Designing a nanobody against an Actinomadura oxidase family protein

The target is a pyridoxamine 5'-phosphate oxidase family protein from Actinomadura, or possibly one domain of it. The site consists mostly of beta strands, with a few loop residues, and mixes hydrophobic side chains with polar and charged ones.

Target sequence: MNTDGDGLGVLGHAECLALLRAAPDGRTGRIVFTDHALPAVEPVAFAVDGDGVIVRTVPGSRLERALLGAVVAFQVDEYDAASDDGWTVTLVGLGGAVPGRPGVRVPGEHVTGRRFAPVAGRPREEAS

Starting nanobody: EVQLVESGGGLVQAGGSLRLSCVASGITANIDVMAWYRQPPGNERDWVATILGEVIYYADSVKGRFTVSRDNAKNTLYLQMNSLEPEDTATYYCWDMLNQIWGQGTLVTVSS

Computed backbone of the complex, before any changes:
């Protein structure tokens, strides 16, 4: 497992997708987009779809219109700050329509992920 | 928790250059999804640039003069500022959009 400058484990593409697929139902992520040239962020429900995700949107809503045809970033995590354990996965891609159903698909063309991993000389306390 | 630390600000003459750094830490920090803002003295924060993976957006006022880059091994985002003008005087902040965390800022003063 490679580490980054923060000493965290760097996840490969396949591992990122496996973590997304294994995550519990009903979770929310965060989506970053541009709205009239300014960056914005909102919490969103999502489902995994192949190598990407489908972000839930209200049909015709401002959010849906802002995501369609725009480069967006989606992040979800299973991180517990109290235990310093878990992972995060981020997708960046062009938001697209989902044929026959509501939502905006964020493809997994640019997938990055990190996980908490022990770093030599840097102790980690386990939460009880 | 995400922490962002900006550095590289200082006093520079008009026409000069500076490179700002933003070092990110914390498991949910991702330098592929960040923004630069600036706050001129006595004014609100103004958007400077947005980084979304390989795509970088710039405000019209800095386009062609400022360039964003990054070093993933160091979890560091850079803002190269060239052809600086007195109107670029501001405290510069990086912003983690996904986690809604601001850095403390670094002051850039451009003298005429």
């Amino acid at each position: 497992m490679n580490t980054d400058g923060d000493g965290l484990g760097v996840l490969g593409h396949a591992e990122c997708l496996a973590l997304l697929r294994a995550a519990p139902d009903g979770r929310t992520g965060r989506i970053v987009f541009t709205d009239h040239a300014l960056p914005a962020v909102e919490p969103v429900a999502f489902a995994v779809d192949g190598d990407g995700v489908i972000v839930r949107t209200v049909p015709g809503s401002r959010l849906e219109r802002a995501l369609l045809g725009a480069v967006v970033a989606f992040q979800v995590d299973e991180y517990d700050a109290a235990s310093d354990d878990g992972w995060t996965v981020t997708l960046v891609g062009l938001g697209g329509a989902v044929p026959g159903r509501p939502g905006v698909r964020v493809p997994g063309e640019h997938v990055t992920g990190r996980r908490f991993a022990p770093v030599a000389g840097r102790p980690r306390e386990e939460a009880s | 928790e995400v922490q962002l630390v900006e550095s590289g600000g200082g006093l520079v003459q008009a026409g000069g250059s500076l490179r700002l750094s933003c070092v990110a830490s914390g498991i949910t920090a991702n330098i592929d999804v960040m923004a630069w803002y600036r706050q001129p003295p006595g004014n609100e924060r103004d958007w400077v640039a947005t980084i979304l993976g390989e795509v970088i957006y710039y405000a019209d006022s800095v386009k062609g003069r400022f360039t964003v880059s990054r070093d993933n091994a160091k979890n560091t985002l850079y803002l190269q500022m060239n052809s600086l003008e007195p109107e670029d005087t501001a405290t510069y902040y990086c912003w983690d959009m996904l986690n809604q965390i601001w850095g403390q800022g670094t002051l850039v003063t451009v003298s005429s």

Every structure and outcome here reflects a computer prediction of the interface, not a laboratory measurement. Numbering runs sequentially along each chain rather than by an antibody scheme. Each variant makes one substitution in the binder and is compared with the current lead, initially the starting nanobody.

Ile27, in the binder's CDR1 loop, rests against target Leu8, Trp87, Arg115 and Phe116. What does isoleucine 27 to valine do to predicted binding?

Result: It impairs it severely, and no reliable complex emerges. Valine is just one carbon smaller, so this hydrophobic patch may need a side chain with enough reach.

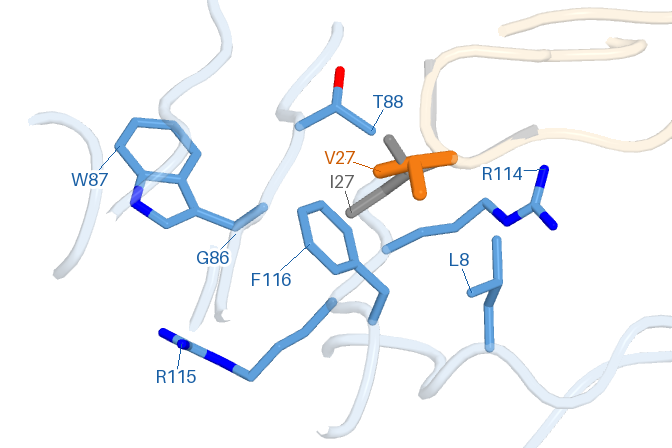
Isoleucine 27 to valine near target Leu8, Trp87 and Phe116, with the old side chain gray, the new one orange and target residues blue. Only one of the repeated predictions is pictured each time, with dashes for its possible hydrogen bonds; the description keeps to bonds found in a majority of the models.

The binder's Asp32, also in CDR1, only grazes target His110 and Thr112. Does aspartate 32 to serine damage the modelled interface?

Result: Yes, binding likely suffers badly, and the binder cannot be placed with confidence. Such light contacts explain little, though the acid's charge or length may matter.

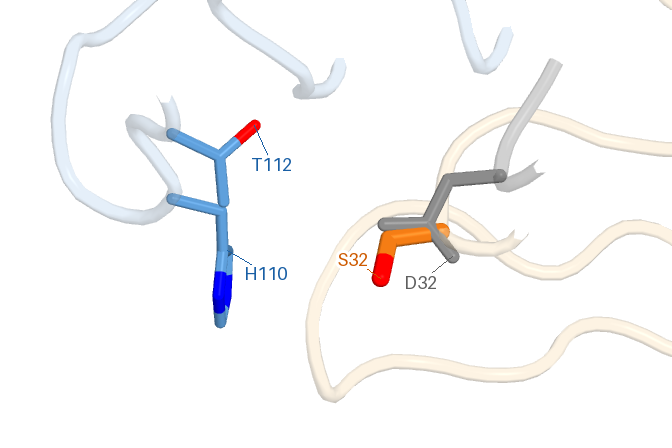
Aspartate 32 to serine, with target His110 and Thr112.

Met97 in the binder's CDR3 lies against target Val32 and Pro39. With methionine 97 to arginine, is the binder expected to hold on any differently?

Result: Yes, its predicted hold is far weaker, with no dependable pose. These nonpolar neighbors probably offer nothing to compensate a buried charge.

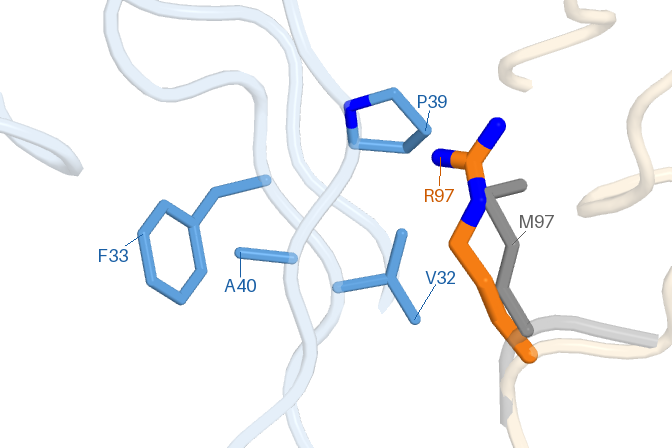
Methionine 97 to arginine, overlaid on the lead's pose, with target Val32 and Pro39.

Binder Asp32 sits at the edge of contact with target His110 and Thr112. What is the likely effect of aspartate 32 to asparagine?

Result: Likely a large loss in binding, with the placement again uncertain. Asparagine keeps the size but drops the charge, so both substitutions here suggest that the carboxylate itself matters.

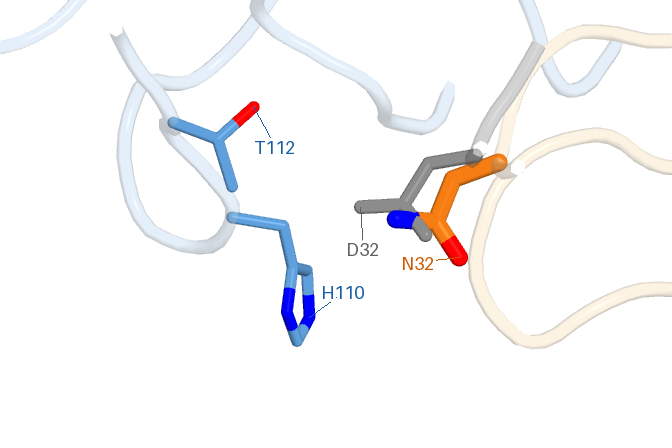
Aspartate 32 to asparagine, with target His110 and Thr112.

The binder's CDR3 residue Asn99 brushes target Arg30 and Gln75. Can the asparagine 99 to serine variant out-bind the current lead in the prediction?

Result: No, it falls far short and yields no convincing complex. The sparse contacts do not account for this; the asparagine may help shape its loop.

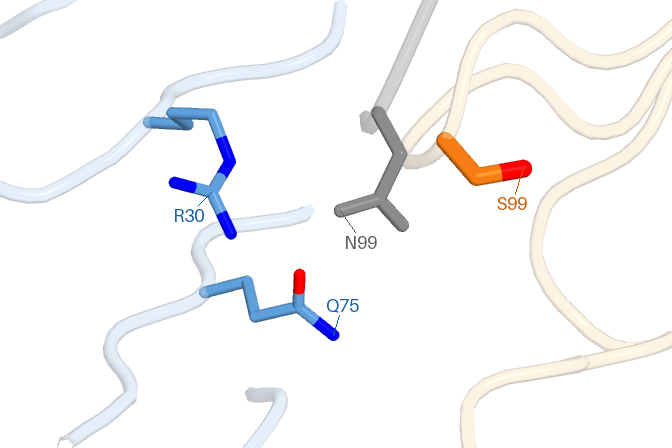
Asparagine 99 to serine, with target Arg30 and Gln75.

Asn30 in the binder's CDR1 hydrogen bonds to target Thr90 and Thr112. Should we expect asparagine 30 to serine to leave binding intact, or change it?

Result: Expect a change, much for the worse, with no trustworthy pose. An amide can donate and accept hydrogen bonds through separate atoms, and serine's short hydroxyl probably cannot bridge both threonines.

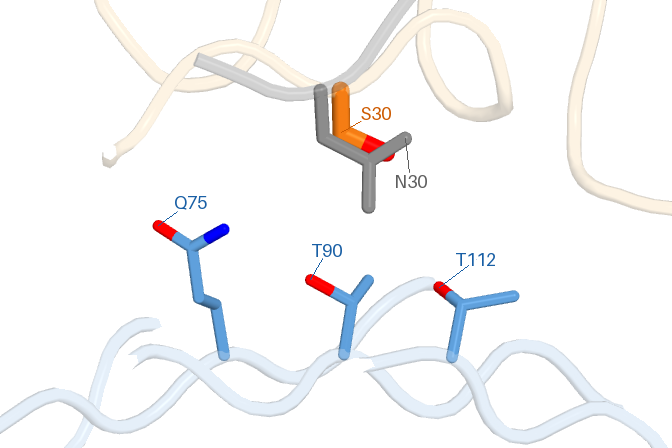
Asparagine 30 to serine, with target Gln75, Thr90 and Thr112.

The binder's Val33, in CDR1, nestles against target Val32 and Ala73. How does valine 33 to threonine affect predicted binding?

Result: It impairs it, and the binder's position becomes uncertain. Threonine has nearly the same shape, so the likely cost is a hydroxyl placed against nonpolar side chains.

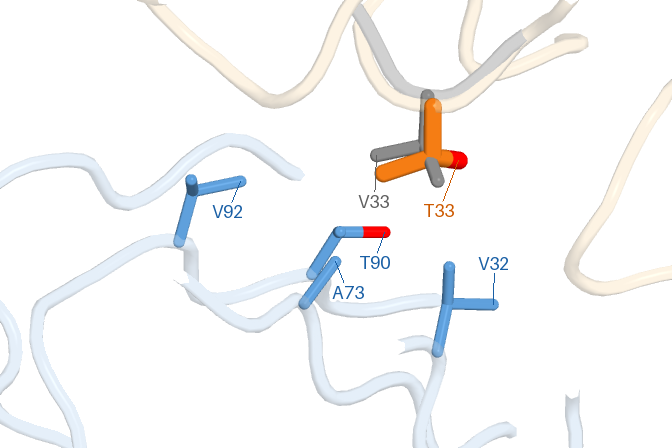
Valine 33 to threonine, overlaid on the lead's pose, with target Val32 and Ala73.

Binder Ile27 contacts target Leu8, Trp87, Arg115 and Phe116. Does isoleucine 27 to tryptophan damage the modelled interface?

Result: No, it likely benefits binding, and this variant becomes the current lead. Trp27 keeps target Leu8, Trp87 and Phe116, gives up Arg115, and reaches Asp77, Tyr79 and Gly86. Its broad ring appears to fill an aromatic-lined hollow that isoleucine only partly occupies.

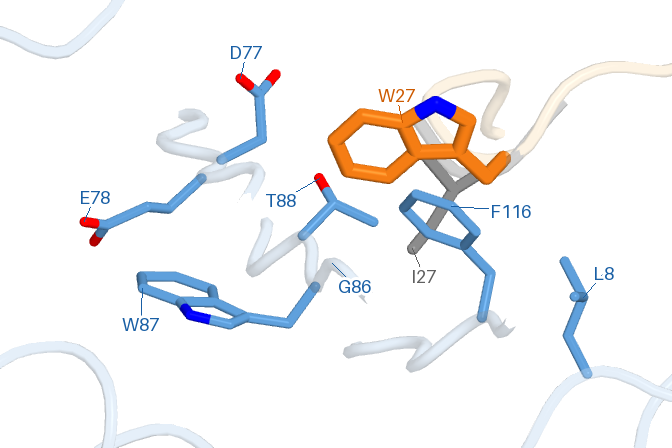
Isoleucine 27 to tryptophan, with target Leu8, Asp77, Gly86, Trp87 and Phe116.

Binder Met97 covers target Val32 and Pro39. With methionine 97 to alanine, does the predicted grip change?

Result: Yes, it weakens sharply, and no reliable pose remains. Alanine probably leaves a gap. Taken with arginine, this suggests that the position needs both length and nonpolar character.

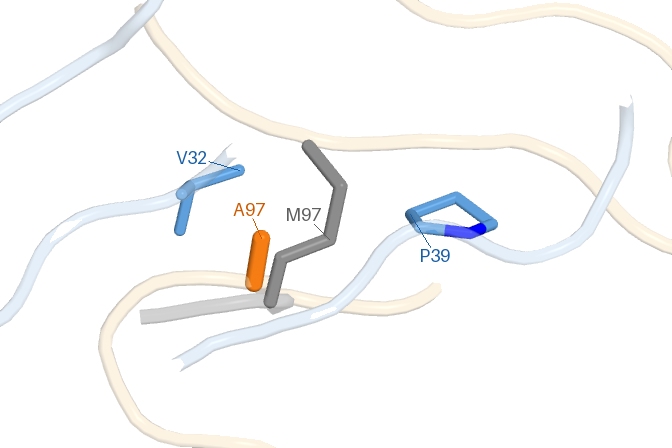
Methionine 97 to alanine, overlaid on the lead's pose, with target Val32 and Pro39.

Gly53, in the binder's CDR2, makes only faint contact with target Val92 and His110. What is the likely effect of glycine 53 to valine?

Result: Likely a loss in binding. Val53 does press against both target residues, so added contact is not enough. The branched side chain may crowd the space or strain the loop.

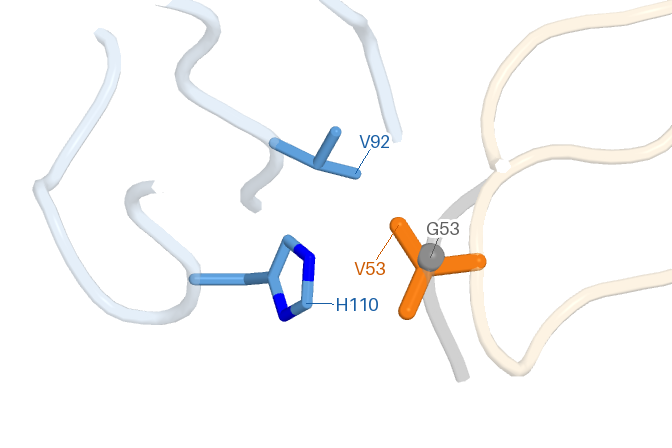
Glycine 53 to valine, with target Val92 and His110.

The binder's Gly26, in CDR1, lies lightly against target Asp6 and Arg114. Can the glycine 26 to asparagine variant out-bind the current lead in the prediction?

Result: No, it falls far short. The Asn26 backbone hydrogen bonds to target Arg114, and binder Asn99 gains hydrogen bonds to target Arg30 and Gln75. However, the backbone bond between the binder's framework Ala73 and target Gly5 disappears. Glycine may permit a loop shape that suits the wider interface.

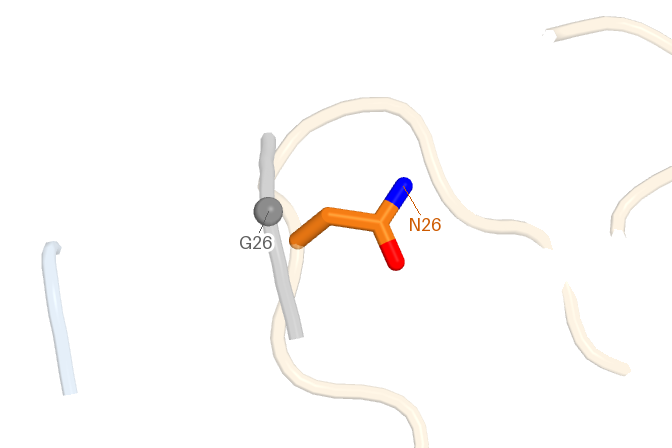
Glycine 26 to asparagine, with no target residue close enough to be drawn.

Binder Gly53 scarcely meets target Val92 and His110. Should we expect glycine 53 to alanine to leave binding intact, or change it?

Result: Expect a change for the better, and this variant becomes the current lead, with Trp27 retained. Ala53 touches the same two target residues that valine does. A single methyl group seems to fill the gap without crowding it.

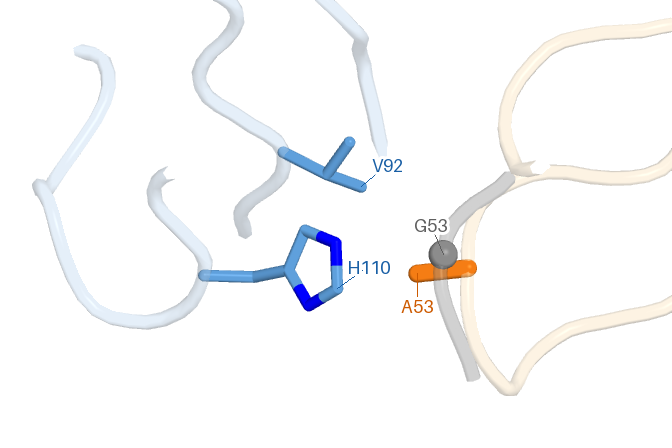
Glycine 53 to alanine, with target Val92 and His110.

Binder Asn30 links target Thr90 and Thr112 through hydrogen bonds. What does asparagine 30 to threonine do to predicted binding?

Result: It impairs it greatly, leaving no credible pose. Like serine, threonine offers a hydroxyl close to the backbone, which apparently cannot replace the amide's reach and geometry.

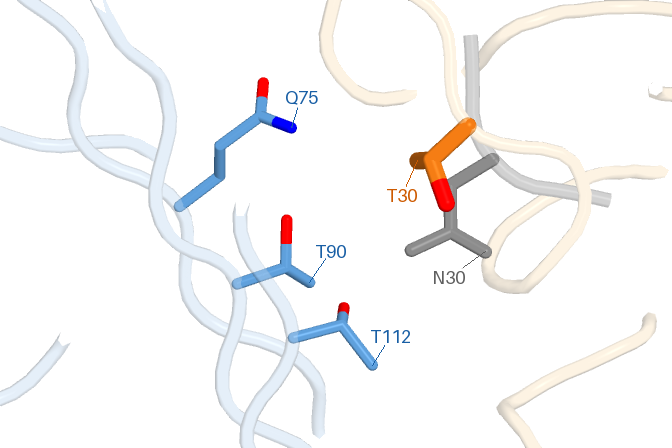
Asparagine 30 to threonine, with target Gln75, Thr90 and Thr112.

Leu98 in the binder's CDR3 leans on target Arg30, Val32 and Gln75, and its backbone hydrogen bonds to that arginine. Does leucine 98 to phenylalanine damage the modelled interface?

Result: No, it likely benefits binding, and the variant becomes the current lead, keeping Trp27 and Ala53. Phe98 preserves those contacts and adds target Ile31, Ala73, Phe74 and Thr90. The flat ring probably covers the strand surface more completely.

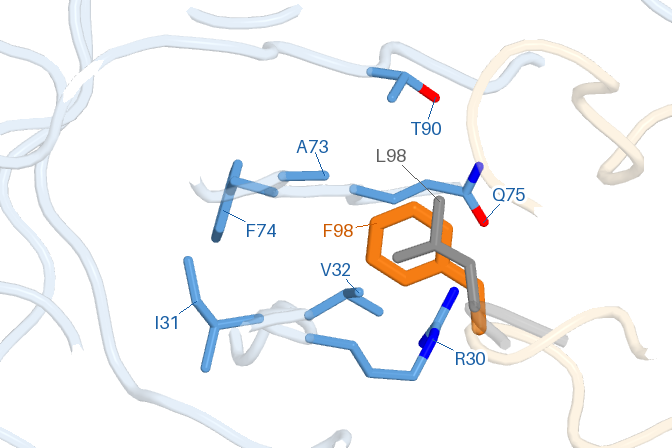
Leucine 98 to phenylalanine, with target Arg30, Ile31, Val32, Ala73, Phe74, Gln75 and Thr90.

Binder Trp27 now sits among target Leu8, Asp77, Tyr79, Gly86, Trp87, Thr88 and Phe116. With tryptophan 27 to asparagine, is the binder expected to hold on any differently?

Result: Yes, it loses much of its predicted hold. Asn27 keeps only target Phe116. Binder Gly26 loses its backbone hydrogen bond to target Arg114, while binder Thr28 trades its bond to target Gln75 and contact with Asp77 for contacts with Thr88 and Phe116. As with valine, a small side chain seems unable to anchor this loop.

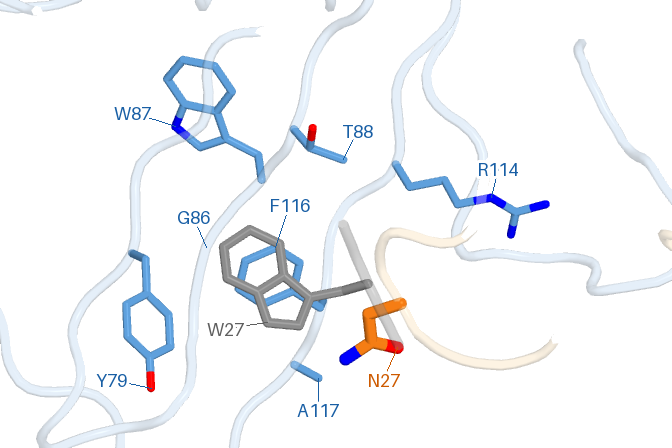
Tryptophan 27 to asparagine, with target Tyr79, Trp87, Thr88, Arg114 and Phe116.

The binder's CDR2 residue Leu52 rests on target Val71. What is the likely effect of leucine 52 to arginine?

Result: Likely a large loss in binding, with no well-defined complex. A long, charged side chain is probably a poor partner for this nonpolar spot.

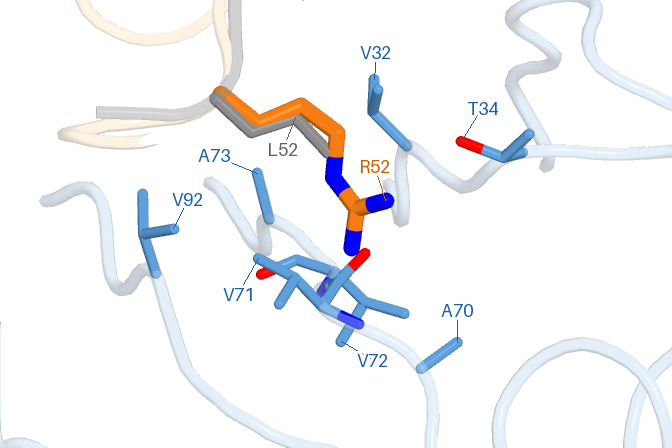
Leucine 52 to arginine, overlaid on the lead's pose, with target Val32, Thr34, Val71 and Ala73.

The best design overall combines isoleucine 27 to tryptophan, glycine 53 to alanine and leucine 98 to phenylalanine. Its interface is confidently modelled, and its predicted binding is far better than the starting nanobody's.

Final nanobody: EVQLVESGGGLVQAGGSLRLSCVASGWTANIDVMAWYRQPPGNERDWVATILAEVIYYADSVKGRFTVSRDNAKNTLYLQMNSLEPEDTATYYCWDMFNQIWGQGTLVTVSS

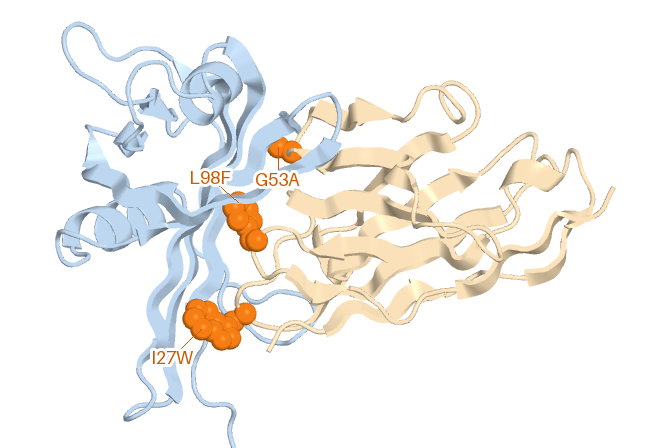
The whole final complex, with the target pale blue, the binder pale orange and the side chains that differ from the start as orange spheres.

Against this target, the predictions favor hydrophobic side chains sized to their spaces. Binder position 27 prefers tryptophan beside target Leu8, Tyr79, Trp87 and Phe116, and position 98 prefers phenylalanine over the strands around target Val32 and Ala73. Position 53 does best with a small alanine against target Val92 and His110. Binder Val33, Leu52 and Met97 supply nonpolar cover for target Val32, Pro39, Val71 and Ala73.

The favored polar groups are specific: the amide of binder Asn30 between target Thr90 and Thr112, and the acid of binder Asp32, which hydrogen bonds to target His110 in the final model. Binder Gly26 and Asn99 also seem worth keeping, although each is tested only once. The predictions argue against shrinking positions 27 or 97, branching at 53, swapping the amide at 30 for a hydroxyl, neutralizing 32, and placing polar or charged groups at 33, 52 or 97.